# Nanobody design review: a pectinesterase inhibitor domain target

The target is a pectinesterase inhibitor domain-containing protein from Acorus.

Target sequence: MAADLRLVLGLLIVLSAIRSSSADARFIKNTCKQTETPDKCVALLESVKWSFNVTTVFGLTEIAVDLTKQKTAQVFSLVSTLRDQHSGEPIEEPLGQCAELYSNAVDSMQDAADNLGSHLYAEATKSVEDAMTAPDSCEAAFGHGLKSPVTKEDQIVSADMSVAYDLLDLLAS

Starting nanobody, numbered sequentially along the chain: QVQLQESGGGLVQPGGSLRLSCAASGSLTRKTTLGWYRQPPGKQREWVATISYSGFANYADSVKGRFAISRDNAKNTVYLQMNDLKPEDTAVYYCNAAAELGHSWGQGTQVTVSS

All structures and binding effects here are computed estimates, untested by experiment.

## 1. K31→R/N58→T/L101→Y

With K31→R/N58→T/L101→Y, the modelled interaction gets much weaker, and the starting nanobody remains the parent sequence. In CDR1, R31 keeps the salt bridges to target E36 and D166 but loses S162 and Y165. In CDR2, T58 gives up hydrogen bonds to target N104 and T133. In CDR3, leucine rests against target P135, D136, E139, D154 and Q155, whereas tyrosine retains only Q155. Any of these losses could contribute.

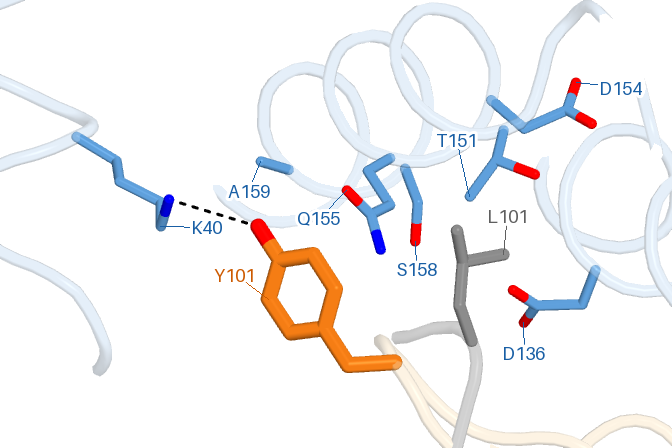
L101→Y near target D136, D154 and Q155, with the old side chain gray, the new one orange and target residues blue. Here and below, any dashes link polar atoms that lie close in one sampled model; the discussion ignores those that don't recur across predictions.

## 2. S54→P/L101→A

S54→P/L101→A is computed to be highly unfavorable and is dropped. The mutant cannot be placed reliably, so explanations are inferences. Proline lacks the hydroxyl that bonds to target D130, and alanine probably cannot fill leucine's space between target P135 and Q155.

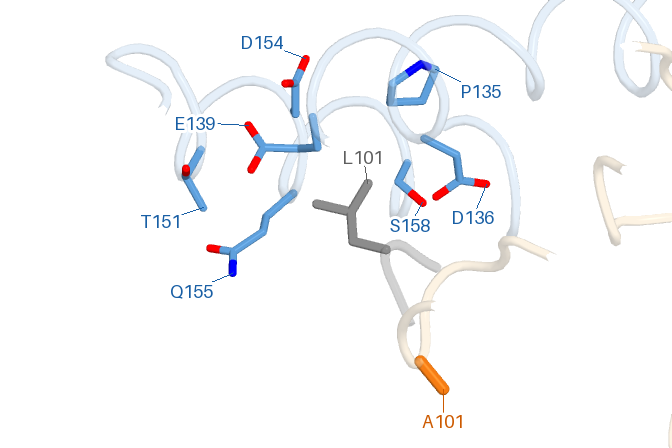
L101→A overlaid on the parent's pose, near target P135, D154 and Q155.

## 3. S54→T/A98→V

S54→T/A98→V greatly weakens the modelled interaction, leaving the parent sequence unchanged. No dependable binding geometry emerges. Both mutations add branching next to the backbone, which might crowd target K126 and D130 at binder position 54, or target D136 at position 98.

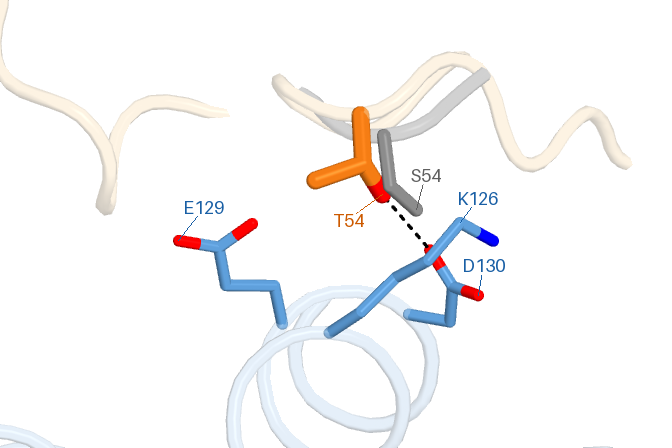
S54→T beside target K126, E129 and D130.

## 4. S54→N/G102→Q/H103→Q

The modelled interaction gets stronger with S54→N/G102→Q/H103→Q, and this mutant becomes the parent sequence. N54 trades serine's hydrogen bond to target D130 for bonds to E129 and the K126 backbone. In CDR3, histidine's packing against target D136 gives way to a glutamine that bonds to the D136 backbone and touches A140. Q102 makes no lasting contact. The new amide bonds plausibly help, though their effects cannot be separated.

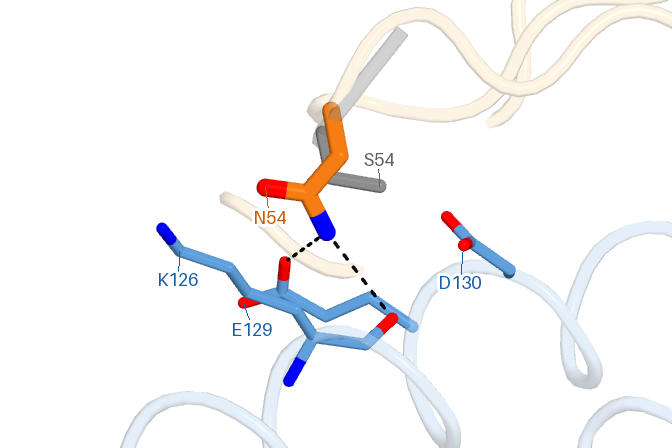
S54→N beside target K126, E129 and D130.

## 5. S52→N/N54→S

S52→N/N54→S is computed to be unfavorable and is not kept. N52 still bonds to target D130 and also reaches T133 and the E129 backbone. S54 holds target E129 but loses K126, while binder R30, F56 and N58 each shed some packing. The extra contacts at 52 may come at the expense of the surrounding fit.

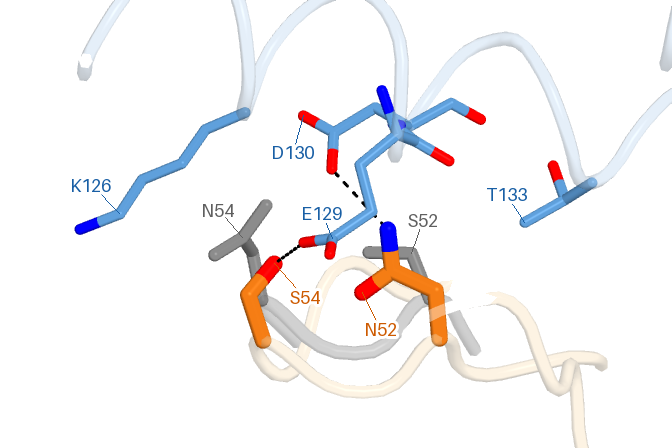
S52→N/N54→S with target K126, E129, D130 and T133.

## 6. R30→P/N54→L

Under R30→P/N54→L the modelled interaction gets weaker, so the parent sequence stands. Proline removes arginine's salt bridge to target E129 and only grazes the surface. L54 contacts target E129, including through its own backbone, but loses K126. Both mutations remove side-chain hydrogen-bond donors beside an acidic patch, a likely cost.

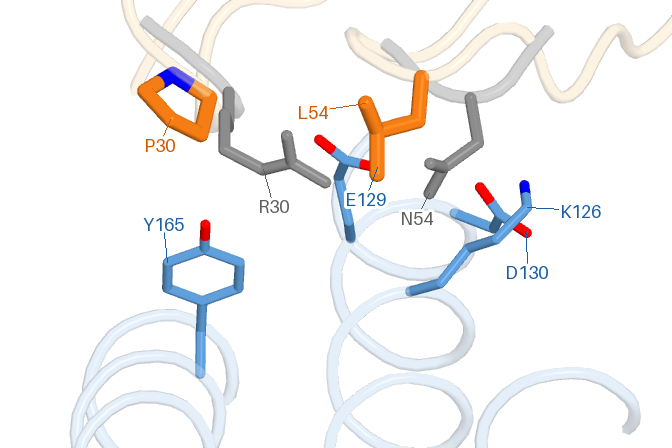
R30→P/N54→L with target K126, E129, D130 and Y165.

## 7. N54→V/N96→R

N54→V/N96→R is computed to be strongly unfavorable and is discarded. Its placement on the target is uncertain. Valine cannot reproduce asparagine's side-chain bonds to target K126 and E129. Binder N96 only brushes target A140, and a long, charged arginine may not fit there.

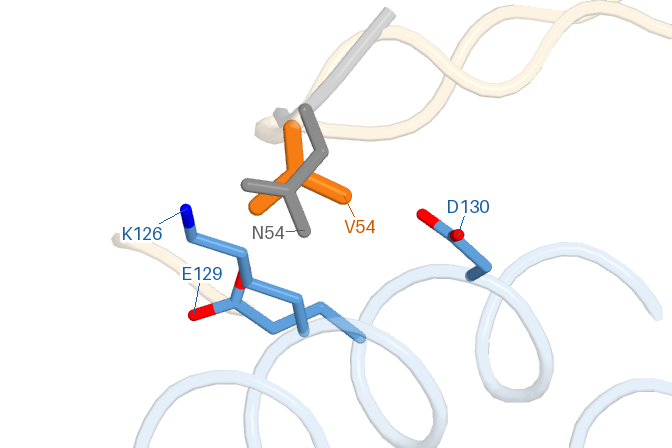
N54→V overlaid on the parent's pose, near target K126, E129 and D130.

## 8. T33→S/N54→S/E100→G

The modelled interaction is much weaker for T33→S/N54→S/E100→G, which is set aside. No trustworthy complex is available to explain why. In the parent, binder T33 lies against target T133, N54 bonds to target K126 and E129, and binder E100 bonds to target S162 and D136. Glycine would forfeit the side-chain bond to S162 and could loosen CDR3.

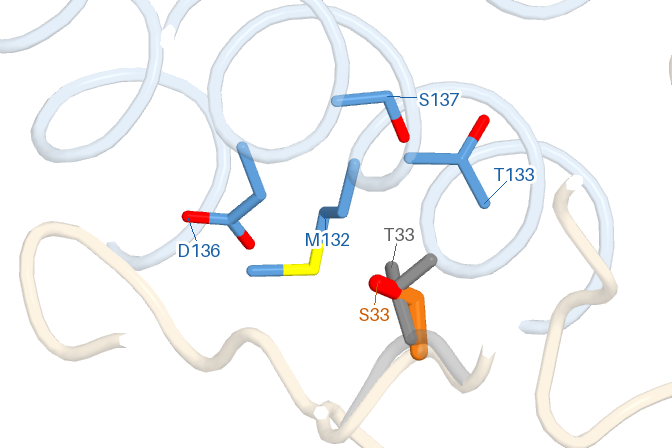
T33→S overlaid on the parent's pose, near target M132, T133, D136 and S137.

## 9. F56→Y/A99→S

F56→Y/A99→S is computed to be favorable, and both mutations enter the parent sequence. Y56 stays against target D130 but leaves N104, while S99, like alanine, only skims target D136. Elsewhere, binder R30 gains a hydrogen bond to target Y165, and binder L101 loses its packing against D136. Contacts at the mutated positions do not explain the gain.

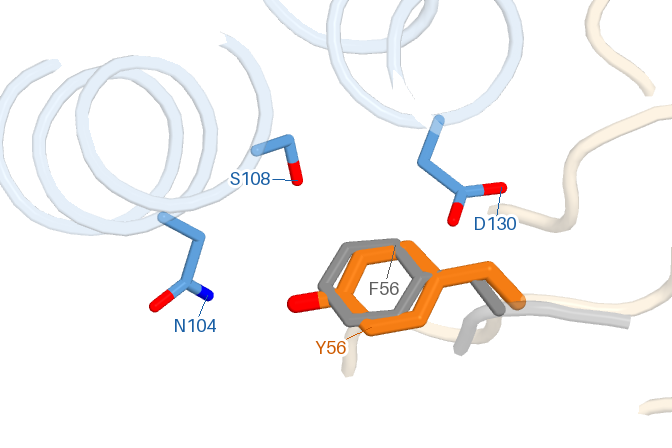
F56→Y near target N104, S108 and D130.

## 10. T33→V/S99→H

T33→V/S99→H makes the modelled interaction far weaker and is not carried forward. Valine adds target M132 to the existing T133 contact, and position 99 shifts its faint contact from target D136 to E36. Binder E100 loses its backbone bond to target D136, and framework R45 loses its bond to the target F142 backbone. These losses suggest a less suitable seating, despite a bond gained from binder N58 to target T133.

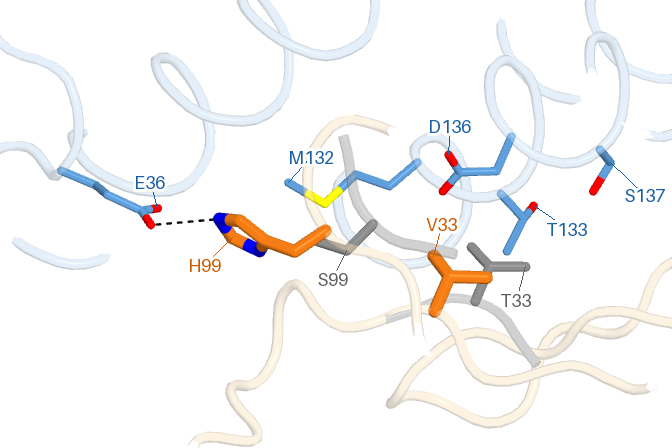
T33→V/S99→H with target E36, M132, T133 and D136.

## 11. I51→S/S52→T

The computed effect of I51→S/S52→T is very unfavorable, and the parent sequence is retained. The binding geometry is unresolved. I51 hardly meets the target, so its replacement may instead remove internal support for CDR2. Threonine keeps a hydroxyl at 52, but its added methyl could disturb the bond to target D130.

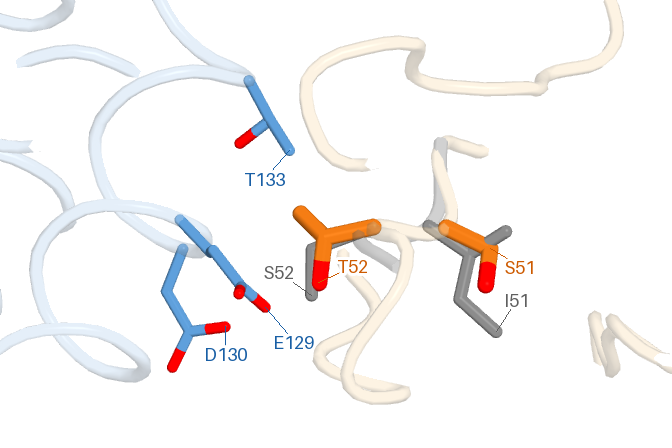
I51→S/S52→T overlaid on the parent's pose, near target E129, D130 and T133.

## 12. S52→N/N54→S/Y56→F

With S52→N/N54→S/Y56→F, the modelled interaction weakens sharply, and the mutant is dropped. All three parent residues contact target D130, so changing them together may disrupt that cluster. However, this mutant has no reliable placement, and contacts cannot show why it behaves unlike mutant 5, which differs only at position 99.

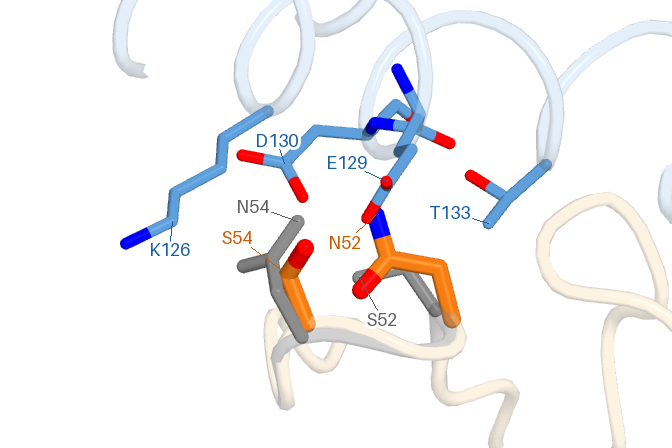
S52→N/N54→S overlaid on the parent's pose, near target K126, E129, D130 and T133.

## 13. S52→N/L101→M

S52→N/L101→M is computed to be unfavorable and is not adopted. Methionine preserves leucine's contacts and adds target S158, while N52 again reaches target E129 and T133. Yet binder R30 loses its bond to target Y165, and framework R45 and W47 lose target F142 and A141, respectively. As in mutant 5, local gains may be offset elsewhere.

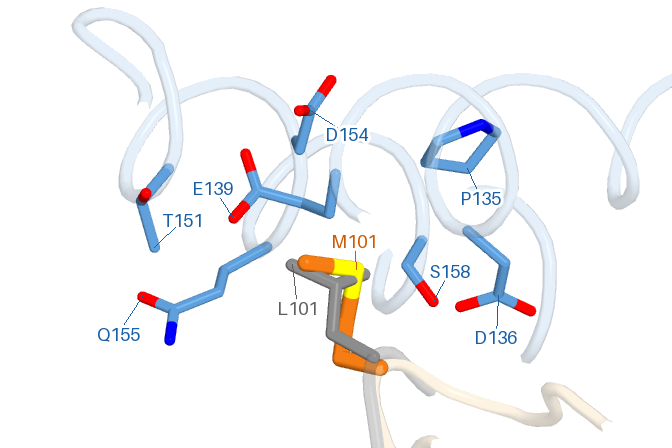
L101→M among target P135, E139, D154, Q155 and S158.

## 14. S52→L/Y53→R

A much weaker modelled interaction follows S52→L/Y53→R, so neither mutation is kept. The complex is too uncertain to read. Leucine cannot supply serine's hydrogen bond to target D130. Arginine might pair with target E129, where tyrosine rests, but any such benefit appears insufficient.

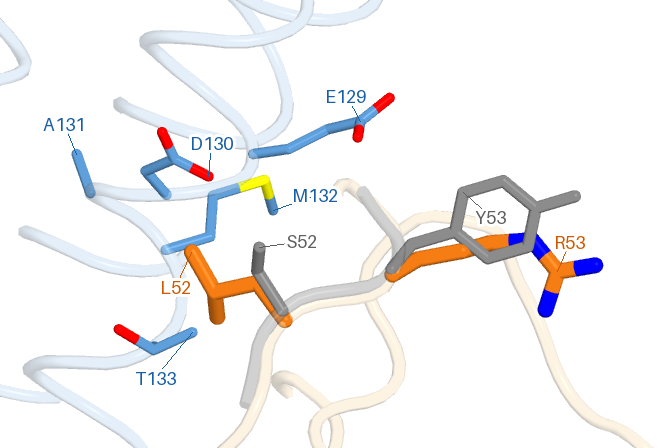
S52→L/Y53→R overlaid on the parent's pose, near target E129, D130 and T133.

## 15. K31→Y/Y59→Q

K31→Y/Y59→Q is computed to be highly unfavorable, and the parent sequence stays. No credible bound arrangement is found. K31 forms salt bridges with target E36 and D166, bonds to S162 and lies against M132 and Y165, whereas binder Y59 scarcely reaches target E100. Losing the lysine's charge is the likelier cause, although it is not tested alone.

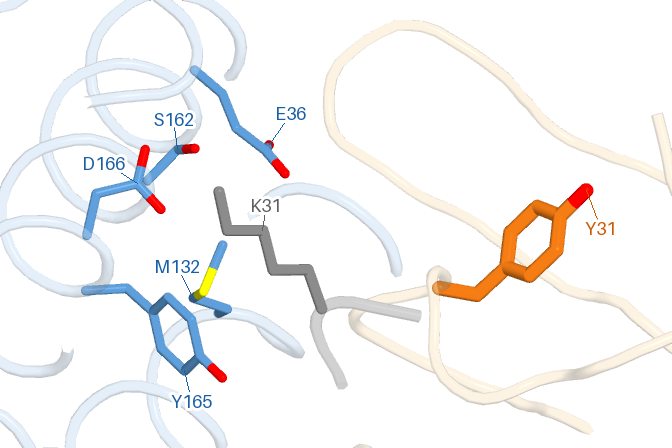
K31→Y overlaid on the parent's pose, near target E36, M132, S162, Y165 and D166.

## 16. Y59→F/L101→G

The modelled interaction gets weaker with Y59→F/L101→G, which is not retained. Position 59 remains marginal. Glycine keeps the backbone bond to target D136 but loses leucine's packing against P135, E139, D154 and Q155. Bonds from binder T50 to target S137 and from binder N54 to target D130 also disappear. The missing leucine side chain is a plausible cause.

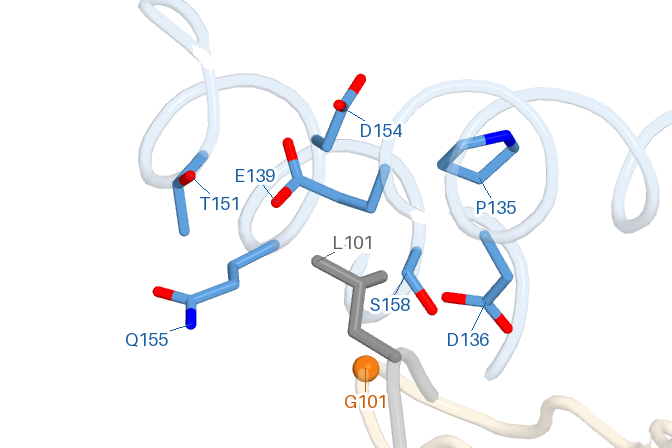
L101→G among target P135, D136, E139, D154 and Q155.

## 17. T33→S/Y56→K

T33→S/Y56→K strengthens the modelled interaction and is carried forward. S33 keeps the contact with target T133, and K56 the contact with target D130. Binder T50 gains packing against T133, while N54 adds a backbone bond to target E129 and packing against D130. Lysine may complement this acidic patch, though no salt bridge is seen. S33 also occurs in mutant 8, and its own effect remains unknown.

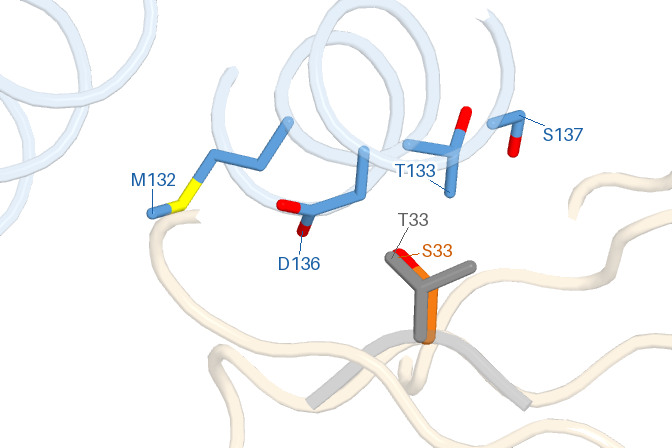
T33→S near target M132, T133, D136 and S137.

## The resulting design and what the predictions favor

Mutant 17 is the best design overall, with a modelled interaction much stronger than at the start and a confidently predicted interface. It carries T33→S/S54→N/F56→K/A99→S/G102→Q/H103→Q.

Final sequence: QVQLQESGGGLVQPGGSLRLSCAASGSLTRKTSLGWYRQPPGKQREWVATISYNGKANYADSVKGRFAISRDNAKNTVYLQMNDLKPEDTAVYYCNAASELQQSWGQGTQVTVSS

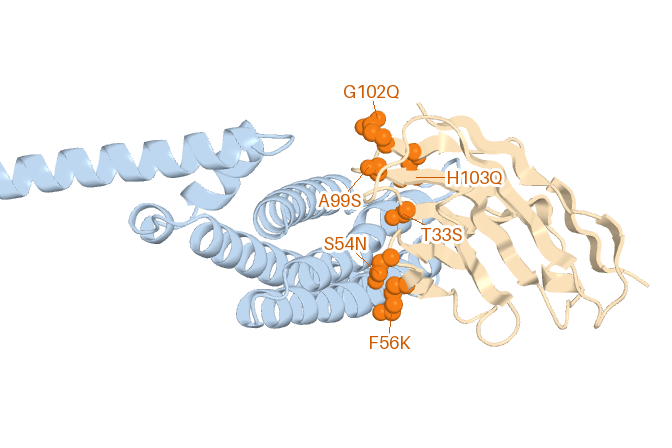
The final complex, with the target pale blue, the binder pale orange and side chains that differ from the start as orange spheres.

Every mutant combines mutations, so preferences at single positions are inferences. The predictions favor positive charges and hydrogen-bond donors facing the target's acidic residues. In CDR1, K31 bridges target E36 and D166, and R30 pairs with target E129. In CDR2, a small S52, an amide at 54 and lysine at 56 surround target D130. Serine or threonine at 33 sits against target T133.

In CDR3, the predictions favor leucine at 101 between target P135 and Q155, with alanine at 98 and glutamine at 103 beside target D136. Binder Y37, R45, W47, T50 and N58 extend the interface through aromatic packing and hydrogen bonds, though only N58 is varied here.

The changes to avoid are those seen only in mutants with weaker predicted binding: replacing K31 or L101, enlarging S52, and putting a nonpolar or branched residue such as proline, leucine, valine or threonine at 54. Extra local contacts are not enough when established ones are lost elsewhere.